The surface covered by the binder lay mainly along one helix of the target, a MarR family transcriptional regulator from Pseudomonadota, and extended onto a neighbouring helix, a strand and a loop. It mixed basic side chains with small polar and hydrophobic ones.

Target sequence: MTTQNEKTELLQLADFLPYRLATLANRISYAIAEAYSSRFHLTIPAWRVMAVLGLEDNLTAADLVSRTAMDKVAISRAVSSLLDMECIHRELDEDDRRRALLTLTPKGRDIYQRIIPLARCYEQDLLNQLSDEEQQALKQITNKLQKRVNQWERNNVNPATLNKE

Starting minibinder sequence: MSLFGLDKDFLRDFPEKAEKVYSLYKNGKKEESLDALFEMFNGAVDYDELESALDEFIEVYEELQ

Co-folded model of the target and the binder:
């Protein structure tokens, strides 16, 4: 038995990139939410839905699931909340009554526009901790990693196939 | 974990919609129950997945009873 002097392998989360990125992103999201959630009565999921619709109107709830990478219940809850608040409106597809298109209302777009500077204020403070070179490097690094993750999804990558390159 | 994120809290938060889905299912109106479930999800579950989602829904709903 090889129990003496063998150590159980541990995943050191502080050095594990996915954990570091997830916790950083979550803490940023909570900080930005402190600026808008009580003021506009929005949850983080609801703001994310509004942010996606702010860029592209006429999306289904299934499109929102894909664009936000949030689970289906979370999207359903966020959509219900935004409909109740009249921040989005729902219009049935003329060719398929089982498809509903979501858009920002004038009220929703006004709130969206008022949150943007609050969110950018936090982003700008973070970027101010970085030199111009560091900001450019961060943009390039995150783009490279995102492209590789997109390839994992398109190619149905698993540990066996990763080692072939 | 739930494939669709269905849990007791979701059903408790939308009790009228949940009751409508369950009632239609129990009365043998399966197609109407799928349509009601689609509306409960605000369309976040596509129609080709609704039968699987209904199976999960019924399991969770009956645990609440």

All structures here were predicted, and the verdicts on binding came from scoring their interfaces, with nothing measured.

At the start, the binder's first helix met target Val73, Ser76 and Arg77. Its third and fourth helices and the loop between them reached target Lys72, Ser76, Val79, Ser80, Arg90 and Arg98. Each design was built on the best design so far and compared with it, and substitutions were carried forward only where stated.

D35L/E39A/Y47F made predicted binding much weaker. In the binder's third helix, Asp35 and Glu39 had formed salt bridges with target Arg98 and Arg90, which leucine and alanine could not replace. Phe47 still lay against Arg98, as the tyrosine had. Losing charge pairs on a basic surface was a plausible cause, though the missing hydroxyl could also have mattered.

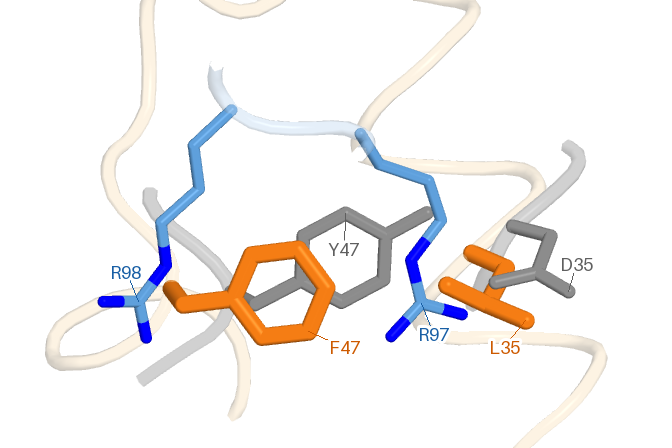
Y47F and D35L near target Arg97 and Arg98, with old side chains in gray, new ones in orange and target residues in blue. Throughout, dashed lines are the polar contacts of just the one model drawn; the text follows the consensus of the predictions, so the two can differ.

With L6D/F14M/Y47M, the design ranked lower. Met47 stayed against target Arg98, but Met14 lost the phenylalanine's contact with target Ser80, and Asp6 made no lasting contact. Binder Phe41 also left target Lys72 and Val73, and the salt bridge from binder Glu39 disappeared. No single substitution could be blamed.

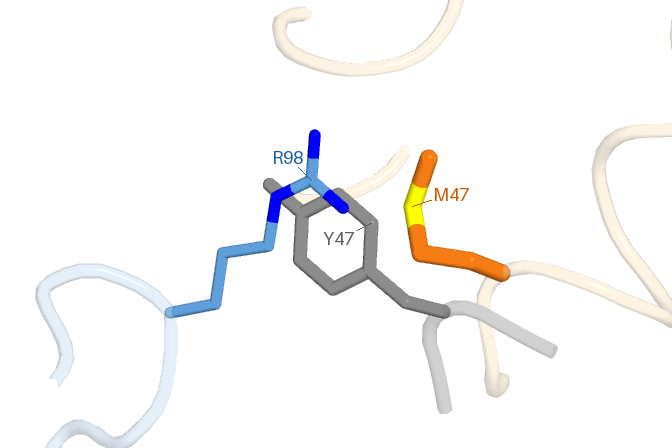
Y47M beside target Arg98.

L11I left predicted binding essentially unchanged. Neither isomer at this first-helix position touched the target consistently, and the helix seemed to accept either shape.

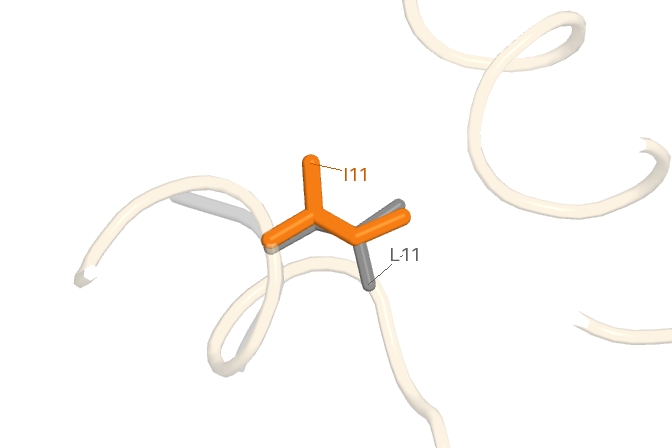
L11I, with no target residue close enough to be drawn.

The A53D design was far inferior by the score and could not be placed on the target with confidence. Ala53, in the binder's fourth helix, had made no regular target contact, so the contacts offered no explanation. Aspartate is a poor helix former and may have disturbed the binder's own fold.

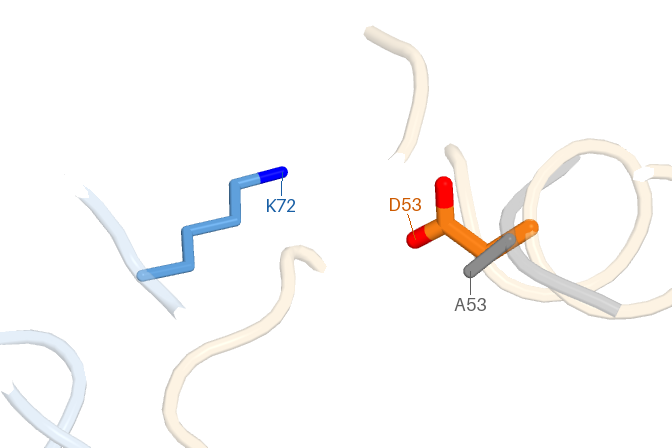
A53D with target Lys72.

D7N ranked about level with the starting design. Asp7, in the first helix, had only grazed target Arg77, and the neutral asparagine lost that contact. The charge apparently contributed little.

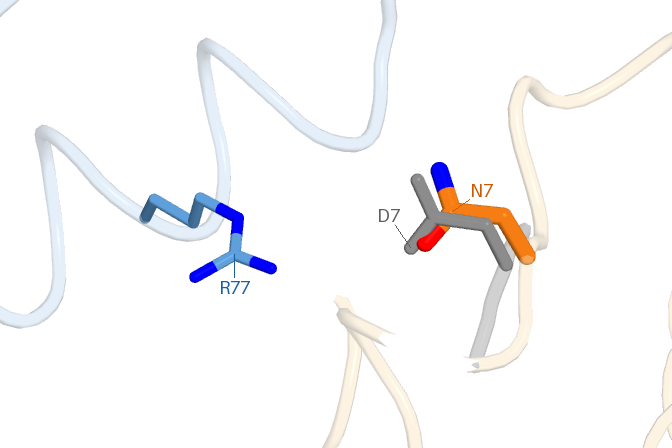
D7N near target Arg77.

L6D/F10Y/F38H was expected to enhance affinity, and all three substitutions were carried forward. Tyr10 kept the phenylalanine's packing on target Val73 and Arg77, and hydrogen-bonded to Ser76. Asp6 only brushed target Asp71, while His38 largely gave up the packing on target Arg98. Elsewhere, binder Asp7 gained a salt bridge to Arg77, and binder Phe41 settled against Ser76. The credit could not be divided among the three.

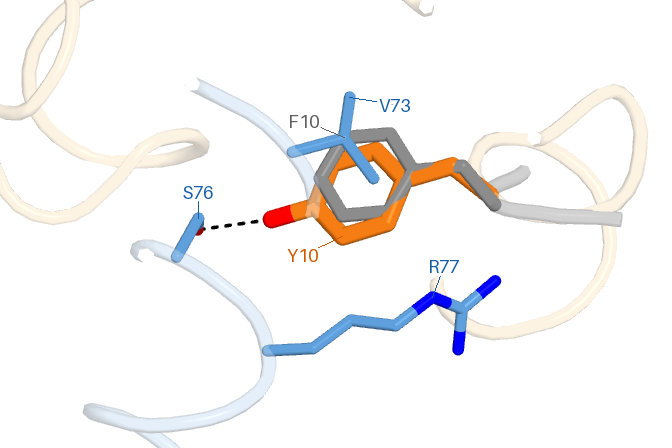
F10Y with target Val73, Ser76 and Arg77.

Predicted binding was weaker after F4A. Phe4, in the binder's N-terminal loop, had rested on target Val73, and alanine no longer reached it. Binder Asp7 and Phe41 also lost contact with that valine, and the Asp7 salt bridge broke. The ring probably anchored a small hydrophobic cluster there.

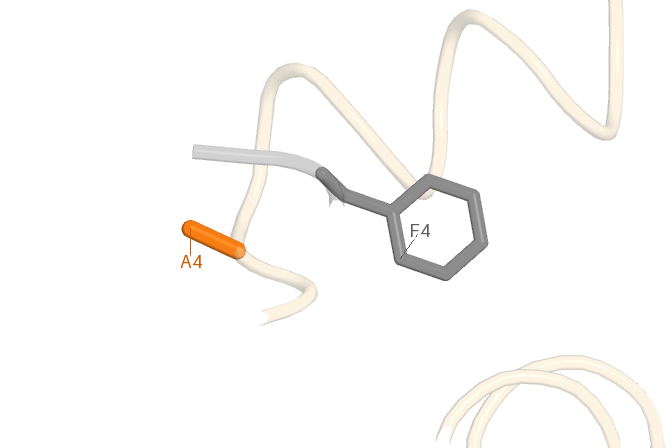
F4A, with the old binder laid onto the new pose and no target residue close enough to be drawn.

L3V/E49M ranked far lower, with no reliable bound arrangement. Leu3 had only skimmed target Lys72 and Val73, whereas Glu49, in the fourth helix, had formed a salt bridge with Lys72. Removing that acid seemed the likelier cause, although it was never tested alone.

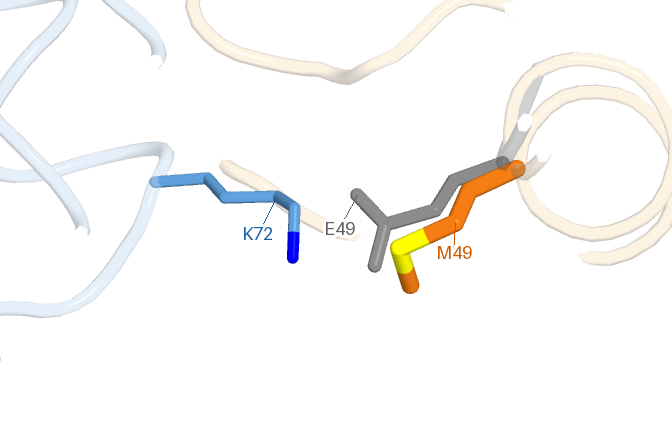
E49M near target Lys72, with the variant laid onto the earlier design's pose.

D7L/L11I was superior by the score and became the best design so far. Leu7 gave up the aspartate's salt bridge with target Arg77 and only brushed Val73, while Ile11 made no lasting contact. However, binder Phe4 gained a backbone hydrogen bond with Val73, and binder Tyr10 packed on target Ser76. The earlier neutral result for L11I pointed tentatively to Leu7, perhaps through repositioning the N-terminal loop.

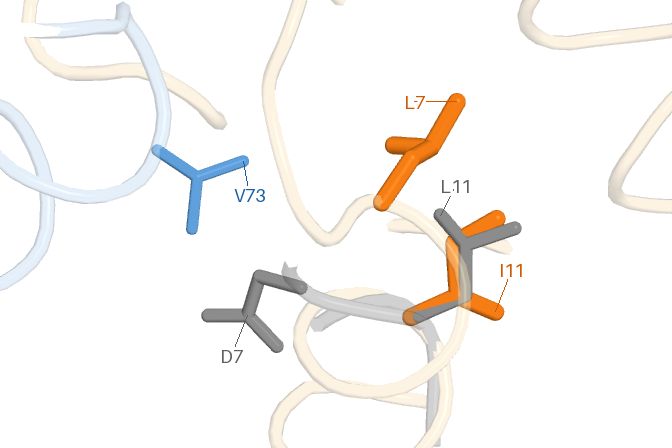
D7L and L11I near target Val73, with the old binder laid onto the new pose.

D13F/G43P/A44S was expected to be a much weaker binder, and its placement was uncertain. Binder Asp13 had paired with target Arg77. In the loop after the third helix, Gly43 had made a backbone hydrogen bond with target Ala62, and Ala44 had lain against target Lys72. Phenylalanine removed the charge, proline restricted the backbone and serine added polarity, any of which could have hurt.

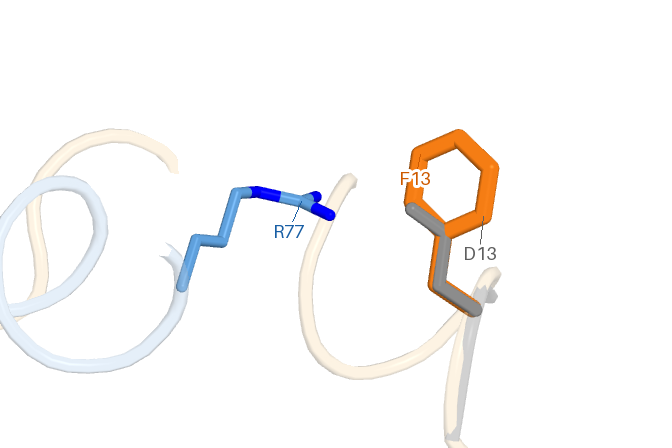
D13F near target Arg77, with the variant laid onto the earlier design's pose.

For G5K/Y47R, predicted binding was much weaker. Tyr47 had packed on target Arg98, but arginine made no stable contact, plausibly because like charges repelled. Lys5 lost the glycine's faint contacts with target Asp71 and Val73. Binder Asp6 came unfavorably close to Asp71, and the hydrogen bonds from binder Phe4 to Val73 and from the Asn42 side chain to the target's Ser76 hydroxyl were lost.

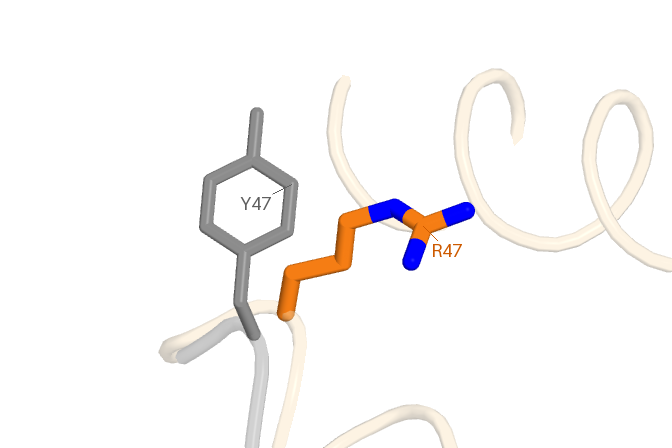
Y47R, with the old binder laid onto the new pose and no target residue close enough to be drawn.

A44G/Y47F was expected to reduce affinity sharply. Without the alanine's methyl group, Gly44 barely met target Ala61, Ala62, Val65 and Lys72, and binder Phe41 lost its backbone hydrogen bond to target Ser76. Phe47 remained on target Arg98. A looser loop was one explanation, but Y47F had now appeared in two much lower-ranked designs, so its missing hydroxyl was also suspect.

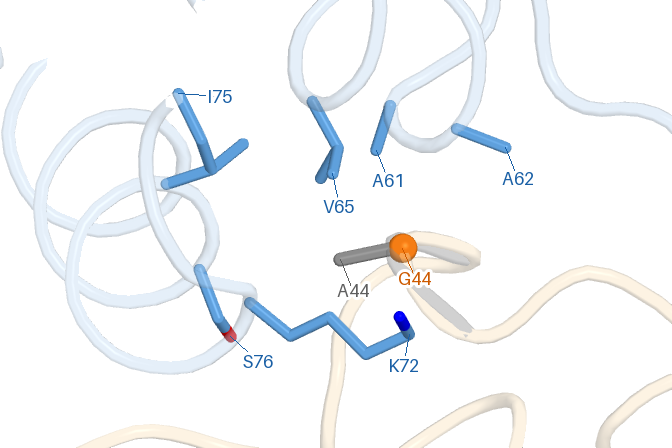
A44G among target Ala61, Ala62, Val65, Lys72, Ile75 and Ser76.

The L3Q/F41Y design was inferior by the score. At the end of the third helix, Tyr41 kept the backbone hydrogen bond to target Ser76 but lost the phenylalanine's packing against it. Gln3 grazed target Asp71 instead of Lys72, and binder Phe4 lost its backbone bond with Val73. Either more polar side chain may have unsettled this patch.

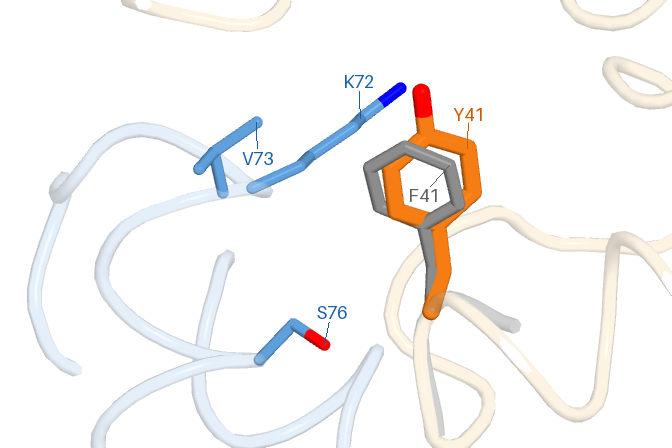
F41Y with target Lys72, Val73 and Ser76.

L7S/D13N/A44E ranked far lower and yielded no trustworthy complex. Serine replaced a leucine that had lightly touched target Val73, and asparagine removed the charge that had paired with target Arg77. Glutamate put a long, charged side chain where alanine had fitted against target Lys72. Crowding there and the lost salt bridge were both plausible causes.

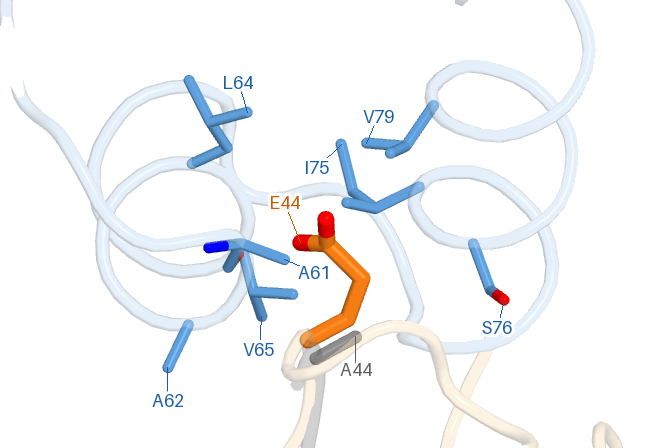
A44E near target Ala61, Ala62, Val65, Ile75 and Ser76, with the variant laid onto the earlier design's pose.

L3E/Y10F made no appreciable difference to the ranking. Phe10 lost the hydrogen bond to target Ser76 but still covered Val73, Ser76 and Arg77, while Glu3 only skimmed target Asp71. The ring at binder position 10 seemed to matter more than its hydroxyl, though new packing of binder Phe4 and Phe41 on target Lys72 may have compensated.

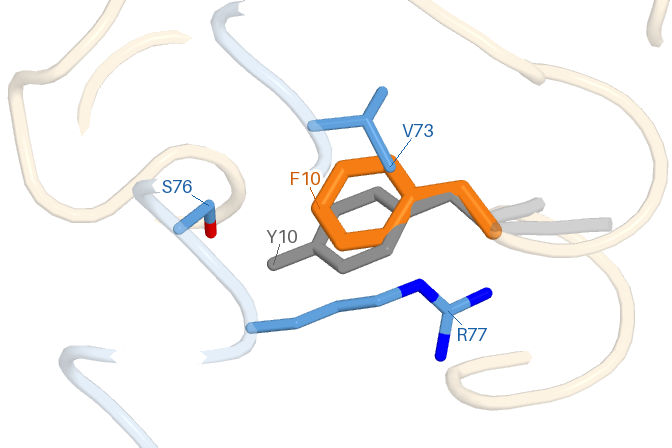
Y10F against target Val73, Ser76 and Arg77.

Predicted binding stayed about the same with G5K alone. Lys5 lay against target Asp71 without forming a salt bridge, and binder Phe4 traded its backbone bond with Val73 for packing on target Lys72. This tolerance implicated Y47R in the earlier G5K/Y47R result.

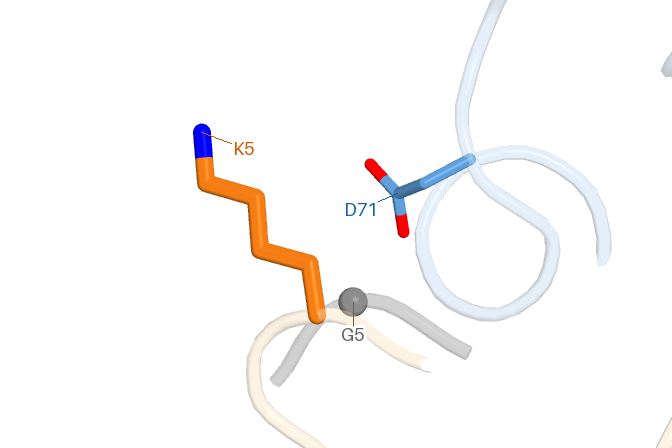
G5K beside target Asp71.

D13E/F41V/V45D was expected to be a far weaker binder. Glu13 preserved the salt bridge with target Arg77, and Asp45 added one to target Lys72. However, the smaller Val41 no longer packed on target Ser76, binder Ala44 left Lys72, and binder Asp46 left target Ala62. The extra charge pair apparently could not make up for a poorer fit along the loop.

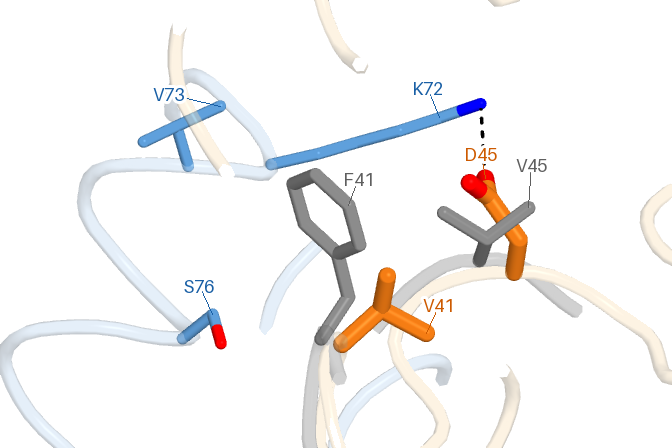
F41V and V45D with target Lys72, Val73 and Ser76.

With Y10L/F41N/G43A, the design ranked far lower and had no dependable position on the target. It removed the rings of Tyr10 and Phe41, which had both packed on target Ser76, and added a methyl group where Gly43 had bonded to the backbone of target Ala62. Lost packing and loop strain could each have contributed.

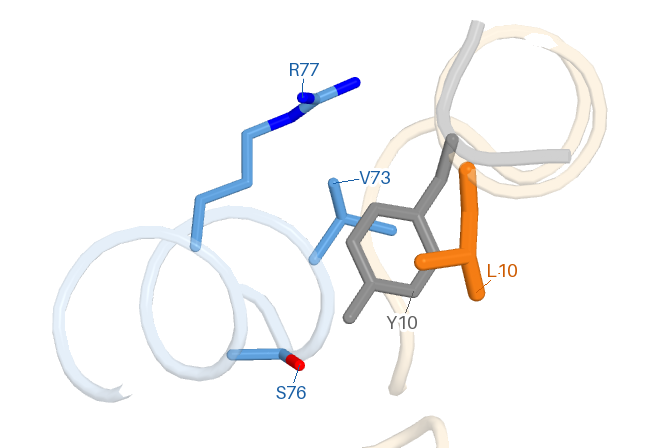
Y10L near target Val73, Ser76 and Arg77, with the variant laid onto the earlier design's pose.

L34E made predicted binding stronger and was kept. Neither leucine nor glutamate at this third-helix position touched the target consistently, and the new contact was binder Phe4 packing on target Lys72. The contacts did not explain the gain well, though added negative charge may have suited the basic surface.

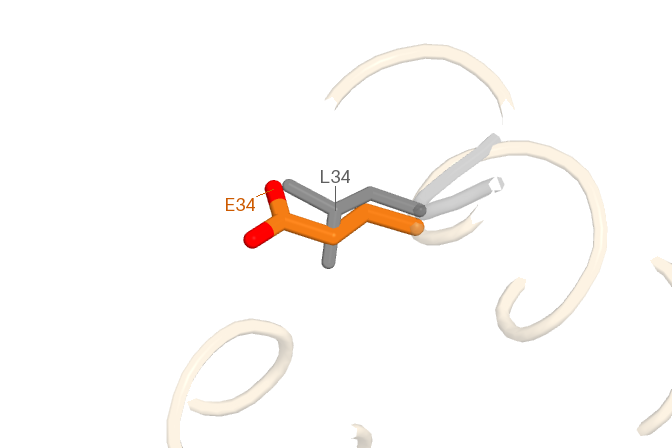
L34E, with no target residue close enough to be drawn.

That design was the best overall. It carried L6D/D7L/F10Y/L11I/L34E/F38H, ranked far higher than the start and had a confidently predicted interface.

Final minibinder sequence: MSLFGDLKDYIRDFPEKAEKVYSLYKNGKKEESEDALHEMFNGAVDYDELESALDEFIEVYEELQ

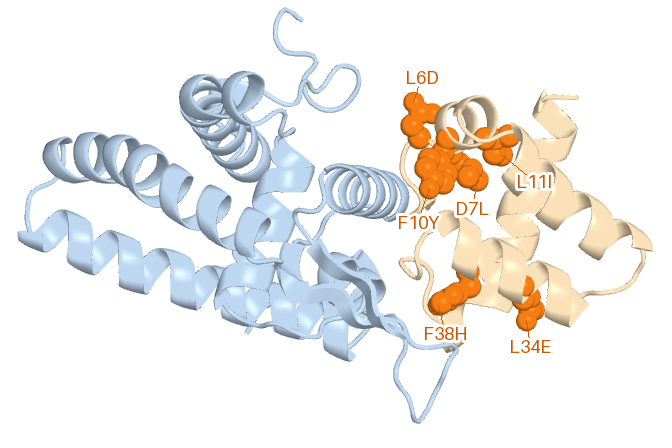
The whole final complex, with the target in pale blue, the binder in pale orange and side chains that differ from the start as orange spheres.

The predictions favored aromatic packing along the target's Lys72 to Arg77 stretch: Phe4 near Lys72 and Val73, tyrosine or phenylalanine at binder position 10, and Phe41 against Ser76. The binder's loop did best with Gly43 bonded to target Ala62, and with the compact, nonpolar Ala44 and Val45 against Lys72. Binder Asn42, never varied, hydrogen-bonded to target Ser76, Ser80 and Arg90. Around this core, the predictions favored Asp13 paired with target Arg77, Glu49 paired with Lys72, and Tyr47 lying on target Arg98 and bonding to its backbone. Leu7 and Glu34 appeared to help indirectly.

The predictions argued against shrinking the aromatic anchors, altering that loop, removing the acids at binder positions 13 and 49, placing a positive charge at 47 or putting aspartate at 53. Of these, only F4A and A53D were tested singly, so the rest remained inferences from combined substitutions.